The starting design was a 74-residue minibinder that laid a four-stranded sheet against a helix of its target, hypoxanthine-guanine phosphoribosyltransferase from Gammaproteobacteria. All structures and effects described here were predicted, and none were measured.

Target: MELPASELLFDEPSILAAVDHVAEYLNTVCQDGTWLILCVMNGALVFTADLMKRLEFKVTLDFVQVSRYHNKTEGTELTWHAKPSTSLQGAQILLVDDIFDEGETMLALDQYCIDNGAERVLSVVLLEKTHGREKVRFRPEIVGLKCPDKYVFGYGMDYEGYHRNLPEIYYLEE

Starting binder: MFYRLKISKKGSAFVFFSDKEKAEEFFELVEEESEETGKFDEDSYMPYYDRFTGEFIFFFKQDMEEVLELLEKL

This is the structural model for those sequences.
Amino acid sequence: MELPASELLFDEPSILAAVDHVAEYLNTVCQDGTWLILCVMNGALVFTADLMKRLEFKVTLDFVQVSRYHNKTEGTELTWHAKPSTSLQGAQILLVDDIFDEGETMLALDQYCIDNGAERVLSVVLLEKTHGREKVRFRPEIVGLKCPDKYVFGYGMDYEGYHRNLPEIYYLEE
Amino acid sequence: MFYRLKISKKGSAFVFFSDKEKAEEFFELVEEESEETGKFDEDSYMPYYDRFTGEFIFFFKQDMEEVLELLEKL
């Protein structure tokens, strides 16, 4: 089981400390009612599982699976592989993703939730990439860790379909 | 009072402002204190904004006494 040429970015204790940090924020601000967790598959699966176990308020769980439509004419379009199976009308939603890079996917999902009647949407990510490129005007409500502008894998995030089951996060060299 | 303060089970301080100008005033106090003393990790004092409640939310993992002192200056 050899890794590609890569370096360790975050070990498991550091990741779980970040998950604790995110949970502490959510437990403080999500006090009333039931919250629907929407897991952005597949990359957020491991993060969502660890986060959900730390939440002290009522939650339900569903997922979405999307890919970005490669359209360069301004505006974000999604190709849906799975839509939520439950109604979003009146829902309080935790929209959980693994990485926030330029933010177009999460912005489109946020808009989708609002357009379908969600009462509130809180965007939650494990990693925010730091770079000088333009980001959308949307920011996640809570971020676990900042990471460099590199290709990362592990802890649910894949490299060529593999390594999602690694307990750590690595970045590719070069 | 211009803010709400909540202490988490782990001892972290959450400071909530409904007034943007007061939130900005507090941010400036924290930033100035950070520059002078080296306290407050830059990542730990950038506020979050809840667009549904209209609140600015500061989340401090440590330095409770300093947070309280800065709040008194508002």
């Amino acid at each position: 089981m050899e890794l590609p040429a890569s370096e360790l970015l975050f070990d498991e204790p550091s990741i779980l400390a970040a998950v604790d940090h995110v949970a502490e924020y959510l437990n403080t601000v999500c006090q009333d009612g039931t919250w629907l967790i929407l897991c952005v598959m597949n990359g957020a699966l491991v993060f969502t599982a660890d986060l959900m176990k730390r939440l002290e308020f009522k939650v339900t769980l569903d997922f979405v699976q999307v890919s970005r439509y490669h359209n360069k004419t301004e505006g974000t379009e999604l190709t849906w592989h799975a839509k939520p199976s439950t109604s979003l009308q009146g829902a309080q939603i935790l929209l959980v993703d693994d990485i926030f890079d330029e933010g177009e996917t999460m912005l489109a999902l946020d808009q989708y939730c609002i357009d379908n009647g969600a009462e509130r949407v809180l965007s939650v990510v494990l990693l925010e990439k730091t770079h000088g490129r333009e980001k959308v005007r949307f920011r996640p409500e809570i971020v676990g860790l900042k990471c460099p502008d590199k290709y990362v894998f592990g802890y649910g995030m894949d490299y060529e379909g593999y390594h999602r089951n690694l307990p750590e996060i690595y970045y590719l060299e070069e | 009072m211009f803010y709400r303060l909540k202490i988490s089970k782990k001892g972290s301080a959450f400071v909530f402002f409904s007034d943007k100008e007061k939130a900005e005033e507090f941010f400036e106090l924290v930033e100035e204190e950070s520059e002078e003393t080296g306290k407050f990790d830059e990542d730990s004092y950038m506020p979050y904004y809840d667009r549904f409640t209209g609140e600015f939310i500061f989340f401090f993992k440590q330095d409770m006494e300093e947070v309280l002192e800065l709040l008194e200056k508002l």

The binder's Phe14, Tyr48, Ile57 and Phe59 gathered around target Tyr25, while its Ser8 and Ser12 hydrogen-bonded to target Glu24. Further along, binder Asp50 and Arg51 formed salt bridges, and Phe52 rested against target Ile114 and its neighbors.

## Step 1: Ser8 and Arg51

S8D/R51V replaced a strand serine that hydrogen-bonded to target Glu24 and a loop arginine paired with target Asp110. Predicted affinity fell sharply, and the binder could no longer be placed reliably. Aspartate would bring like charges together, and valine cannot form a salt bridge, so either mutation could have been responsible.

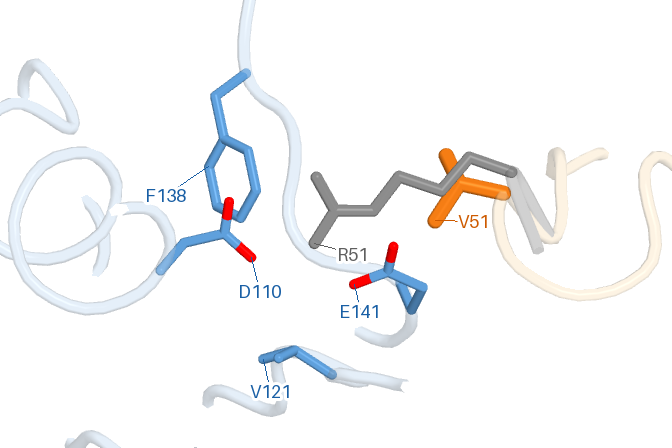
R51V, overlaid on the earlier pose, with the old side chain gray, the new one orange, and target Asp110, Val121, Phe138 and Glu141 blue. These views use one predicted model apiece and draw its polar contacts as dashes; the text follows the consensus of the predictions, so the two can differ.

## Step 2: Asp41

D41P changed a binder loop residue that had no lasting contact with the target. Predicted binding was unchanged. Proline also stayed clear of the interface, which probably explains the tolerance, and the mutation was not kept.

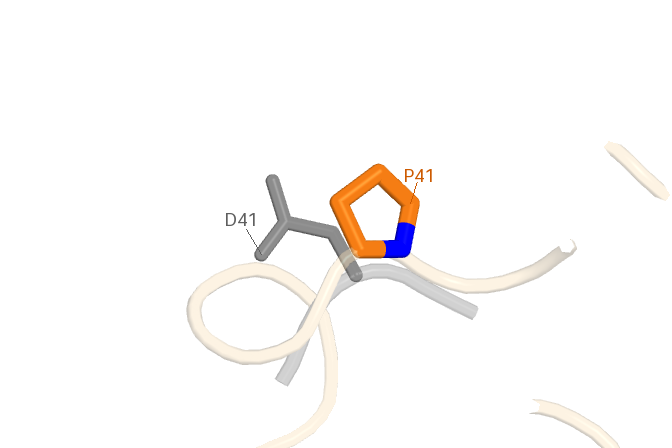
D41P, with no target residue near enough to draw.

## Step 3: Lys10, Asp43, Tyr48 and Phe52

K10R/D43I/Y48W/F52H altered three loop residues and one strand residue. Lys10 had touched target Glu24, Asp43 nothing steadily, Tyr48 target Tyr25, Glu141 and Ile142, and Phe52 target Ile114, Glu119, Arg120 and Val121. The combination was predicted to destabilize the complex.

Arg10 kept its contact, Ile43 reached target Ala18 and His21, and Trp48 traded Glu141 for Val143. His52, however, retained only Arg120. The smaller, more polar ring may have covered this patch poorly, though no mutation was tested separately.

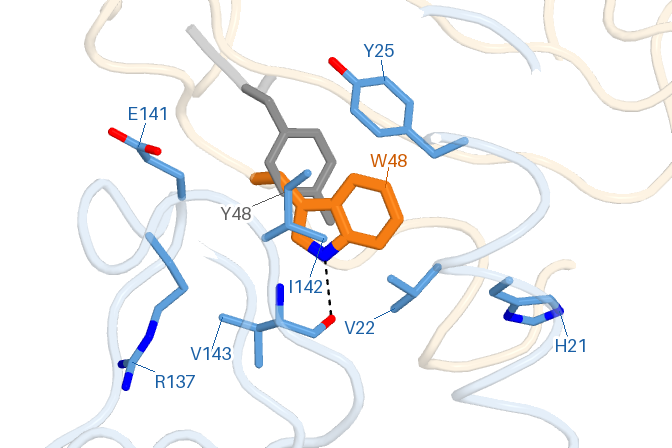
Y48W among target Tyr25, Glu141, Ile142 and Val143.

## Step 4: Asp50

D50V removed the carboxylate on the third strand that paired with target Arg120. This was predicted to be very harmful, and no dependable binding arrangement emerged. Because the mutation came alone, it marked Asp50 as important, most likely for balancing the arginine's charge.

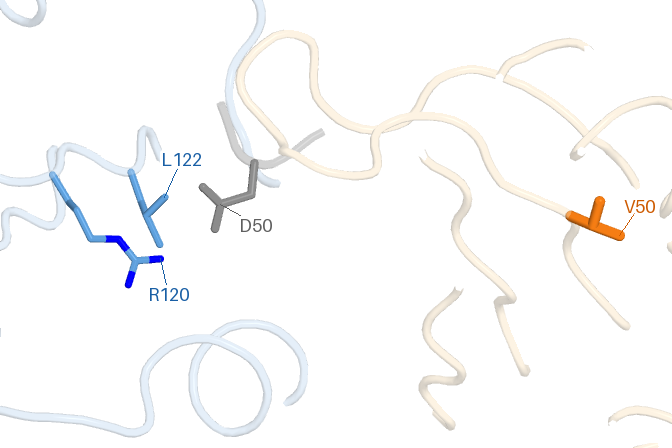
D50V, overlaid on the earlier pose, beside target Arg120 and Leu122.

## Step 5: Lys6 and Phe59

K6L/F59Y changed both ends of the sheet's sequence. Lys6 had touched target Thr28 and hydrogen-bonded to Gln31, while Phe59 lay against target His21, Glu24 and Tyr25. Predicted binding was greatly reduced, leaving the binder's position uncertain. Leucine cannot make the lysine's hydrogen bond, and tyrosine's hydroxyl may have crowded a snug site.

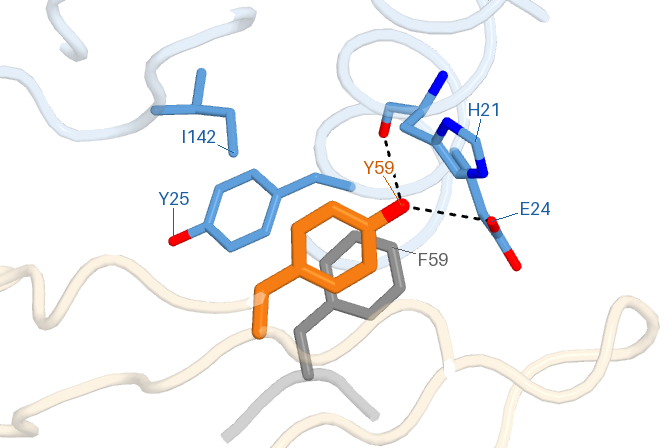
F59Y beside target His21, Glu24, Tyr25 and Ile142.

## Step 6: Glu28

E28D shortened an acidic side chain on the binder's first helix that had no steady partner. The mutation was expected to enhance affinity, and the variant became the best design so far.

Asp28 formed a salt bridge with target Arg137. Binder Glu31 gained one too, and binder Glu24 made a backbone hydrogen bond to the same arginine. The shorter side chain may have positioned its charge so that Arg137 could settle into an acidic cluster.

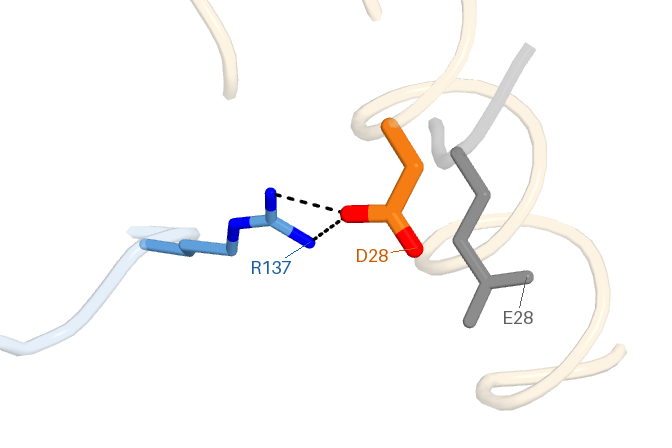
E28D with target Arg137.

## Step 7: Glu24

E24R reversed the charge of binder Glu24, which held target Arg137 through a salt bridge and a backbone hydrogen bond. Predicted affinity fell. Arg24 found no stable partner, so the lost interactions plausibly accounted for the drop in this design.

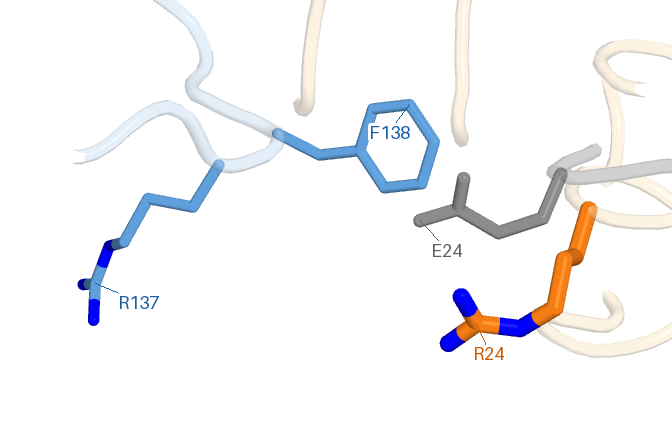
E24R near target Arg137 and Phe138.

## Step 8: Tyr48

Y48H put a smaller ring where the binder's third strand met target Tyr25, Glu141 and Ile142. It was predicted to be harmless, with no clear benefit, and was not adopted. His48 hydrogen-bonded to target Tyr25 and the Pro140 backbone while still touching Ile142. These polar contacts may have offset the lost bulk.

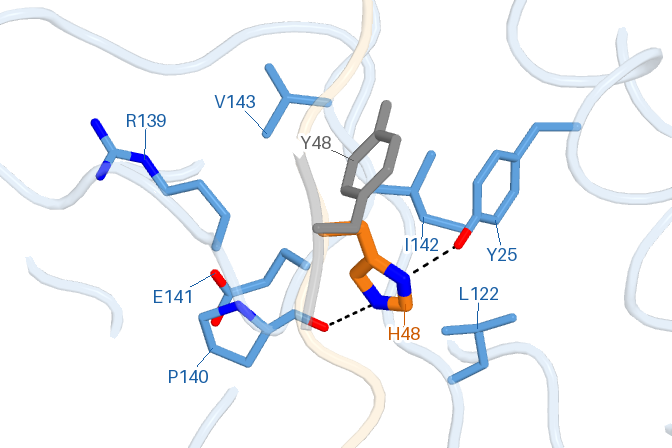
Y48H with target Tyr25, Pro140, Glu141 and Ile142.

## Step 9: Lys22, Pro47, Tyr48 and Phe56

K22E/P47A/Y48H/F56Y combined that histidine with three other mutations. Helix residue Lys22 had no regular contact, strand residues Pro47 and Phe56 touched target Phe138, and Tyr48 sat as before. Together they were predicted to stabilize the complex, and all four were carried forward.

Ala47 and Tyr56 still touched Phe138, His48 behaved as in step 8, and Glu22 remained unengaged. Ala47 also gained a backbone hydrogen bond with target Arg139, and binder Glu42 paired with target Lys146. Proline lacks a backbone NH, so replacing it offers an attractive explanation, but P47A was not isolated.

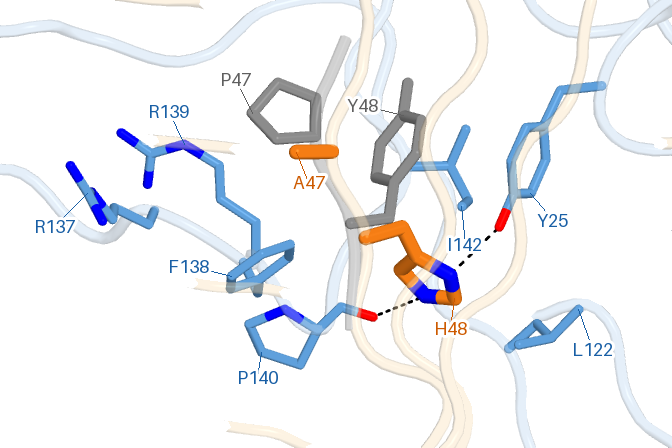
Y48H and P47A with target Tyr25, Phe138, Arg139 and Pro140.

## Step 10: Ser8 and Tyr56

S8E/Y56A replaced the serine bonded to target Glu24 and a ring resting on target Phe138. Predicted affinity dropped steeply. Glu8 put its negative charge close to target Glu24, and binder Lys10 lost contact with that residue. Ala56 still touched Phe138, though with a much smaller side chain. Repulsion would fit both this result and step 1, but each included another mutation.

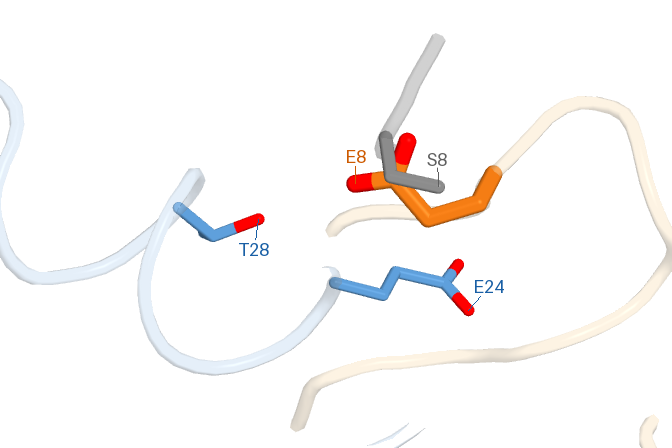
S8E beside target Glu24 and Thr28.

## Step 11: Phe2 and Met46

F2S/M46E made two hydrophobic positions polar. Phe2, in a loop, had no consistent contact, whereas Met46, on the third strand, lay against target His21, Tyr25 and Ile142. Predicted binding was improved, making this the best design so far.

Ser2 stayed away, and Glu46 only grazed target Val143. His48 exchanged its hydrogen bonds to target Tyr25 and Pro140 for bonds to the backbones of Arg139 and Glu141, while the Glu42 salt bridge disappeared. The histidine's rearrangement may have helped, but the contacts did not clearly explain the gain.

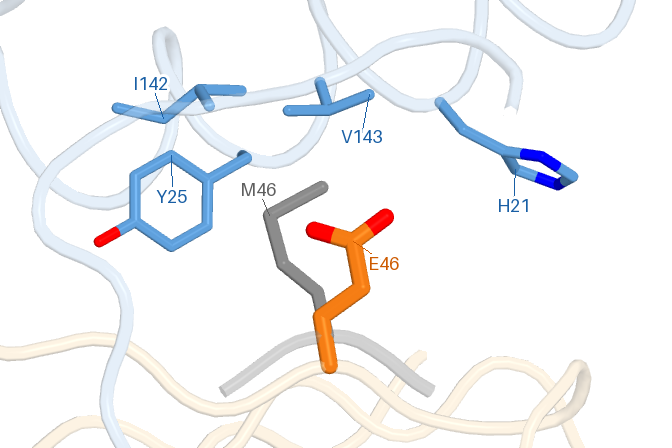
M46E near target His21, Tyr25, Ile142 and Val143.

## Step 12: Glu46

E46R reversed the charge of the residue brushing target Val143. It was expected to reduce affinity. Arg46 hydrogen-bonded to the target backbone at Val143 and Gly144, but His48 shifted from Glu141 to Pro140, and binder Lys6 lost its bond to the target Thr28 backbone. The new bonds apparently did not repay the disturbance.

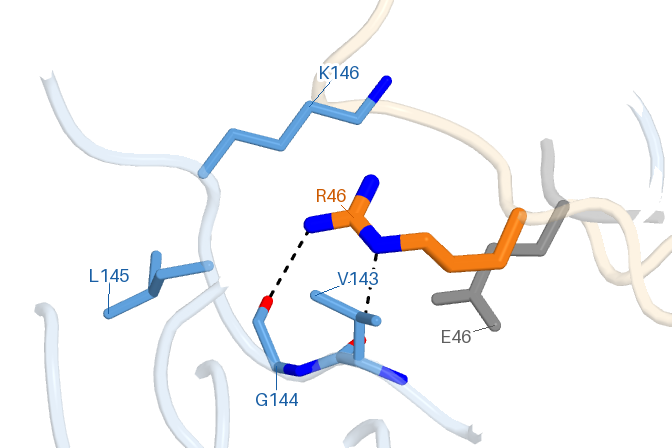
E46R beside target Val143, Gly144, Leu145 and Lys146.

## Step 13: Ala47 and Phe52

A47P/F52M restored proline where Ala47 touched target Phe138 and bonded to the Arg139 backbone, and replaced the ring covering the target's Ile114 patch. The pair was predicted to destabilize the complex severely.

Pro47 lost steady contact, Met52 kept only target Arg120, and binder Glu24 let go of Arg137. A new salt bridge from Glu46 to target Lys146 did not compensate. The losses echoed steps 3 and 9, suggesting that either position could have contributed.

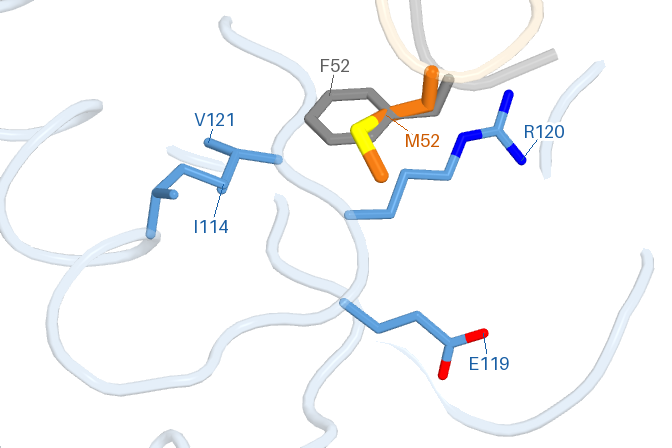
F52M with target Ile114, Glu119, Arg120 and Val121.

## Step 14: Glu24 and Arg51

E24R/R51K changed the binder glutamate that engaged target Arg137 and Phe138, along with the arginine paired with target Asp110. Predicted affinity held about level, and neither mutation was retained.

Lys51 preserved the salt bridge, Arg24 made only glancing contacts, and binder Thr53 reached target Arg120. Since E24R alone had been unfavorable in step 7, its cost seemed to depend on context, perhaps on R51K or the mutations adopted in between.

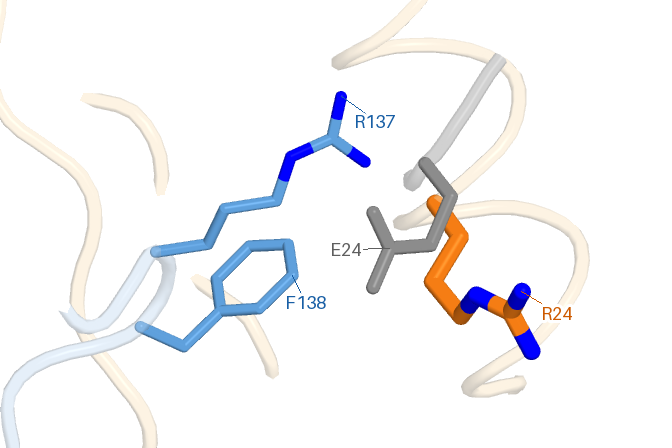
E24R beside target Arg137 and Phe138.

## Step 15: Phe14, Tyr49, Phe58 and Phe59

F14L/Y49A/F58A/F59E replaced four rings in the sheet. Phe14 had touched target Tyr25 and Thr28, Tyr49 had bonded backbone to backbone with Arg139, Phe58 had touched Phe138, and Phe59 had met His21, Glu24 and Tyr25. Predicted binding was drastically reduced, with no trustworthy placement. Lost packing, a weakened fold or an acid beside target Glu24 could each have played a part.

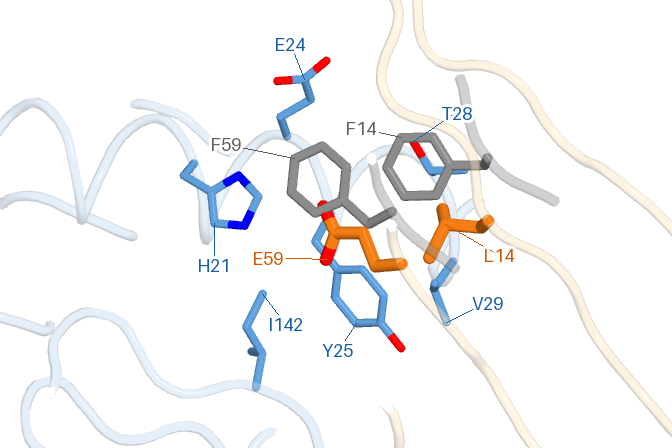
F59E and F14L with target His21, Glu24, Tyr25 and Thr28.

## Step 16: Asp28 and Glu46

D28E/E46M restored two starting residues, replacing the aspartate paired with target Arg137 and the glutamate skimming target Val143. This was predicted to be harmful.

Glu28 kept the salt bridge and Met46 regained its packing, but binder Glu24 lost its backbone bond to Arg137, and His48 lost its bonds to target Arg139 and Glu141. New salt bridges to target Lys135 and Lys146 seemingly counted for less than these hydrogen bonds.

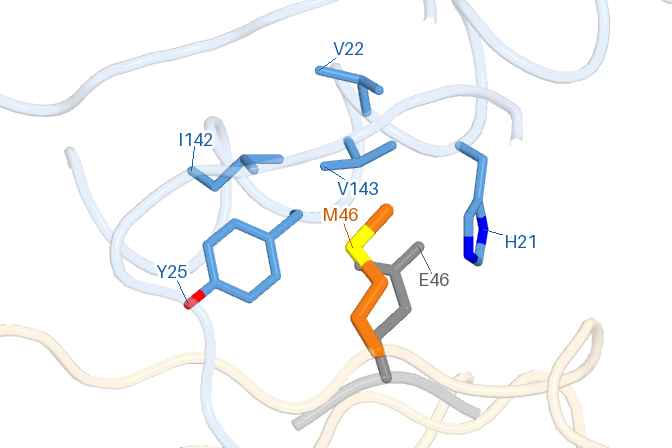
E46M among target His21, Val22, Tyr25 and Ile142.

## Step 17: Lys9 and Ile57

K9E/I57V reversed a loop charge paired with target Glu56 and trimmed a strand residue touching target Tyr25. Predicted binding was essentially unchanged, so the best design so far stood. Glu9 lost the salt bridge, while Val57 still reached Tyr25. That bridge was probably peripheral and contributed little.

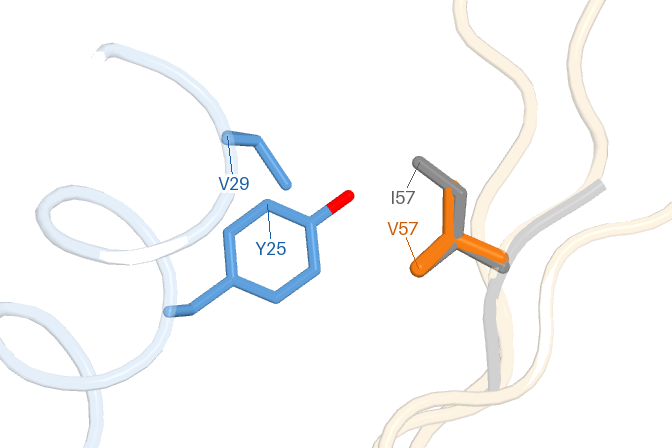
I57V beside target Tyr25 and Val29.

## The resulting design

The best design overall came from step 11 and carried F2S/K22E/E28D/M46E/P47A/Y48H/F56Y. Its interface was modelled with confidence, and its predicted binding was greatly improved over the start.

Final binder: MSYRLKISKKGSAFVFFSDKEEAEEFFDLVEEESEETGKFDEDSYEAHYDRFTGEYIFFFKQDMEEVLELLEKL

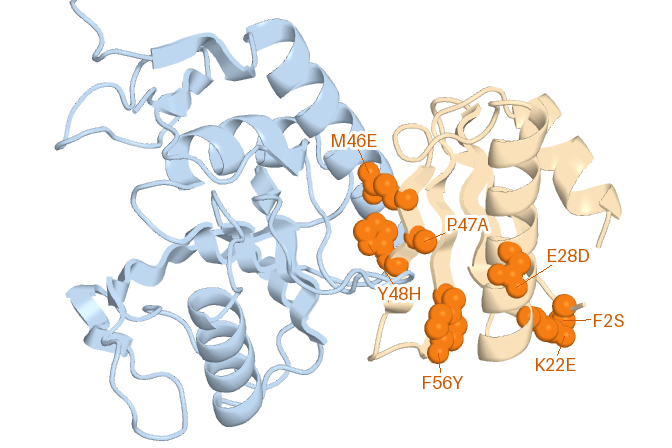
The whole final complex, with the target pale blue, the binder pale orange and the mutated side chains as orange spheres.

The predictions favored a binder that gripped both the target's Tyr25 helix and its loop from Arg137 to Ile142. On the helix, they favored hydrophobic side chains at binder positions 14, 57 and 59, serines at 8 and 12 facing target Glu24, and lysine at 6. On the loop, they favored an acidic cluster around Arg137, especially Asp28, and aromatic rings at 56 and 58 against Phe138. Alongside these came a free backbone NH at 47, histidine at 48 (tyrosine did as well earlier), and glutamate over arginine at 46.

The clearest single requirement was Asp50 opposite target Arg120, accompanied by a positive charge at 51 and phenylalanine at 52. Acids facing target Glu24, a return to proline at 47 and removal of the sheet's rings all appeared in unfavorable combinations, so the predictions favored avoiding them, even though their individual costs remained unresolved.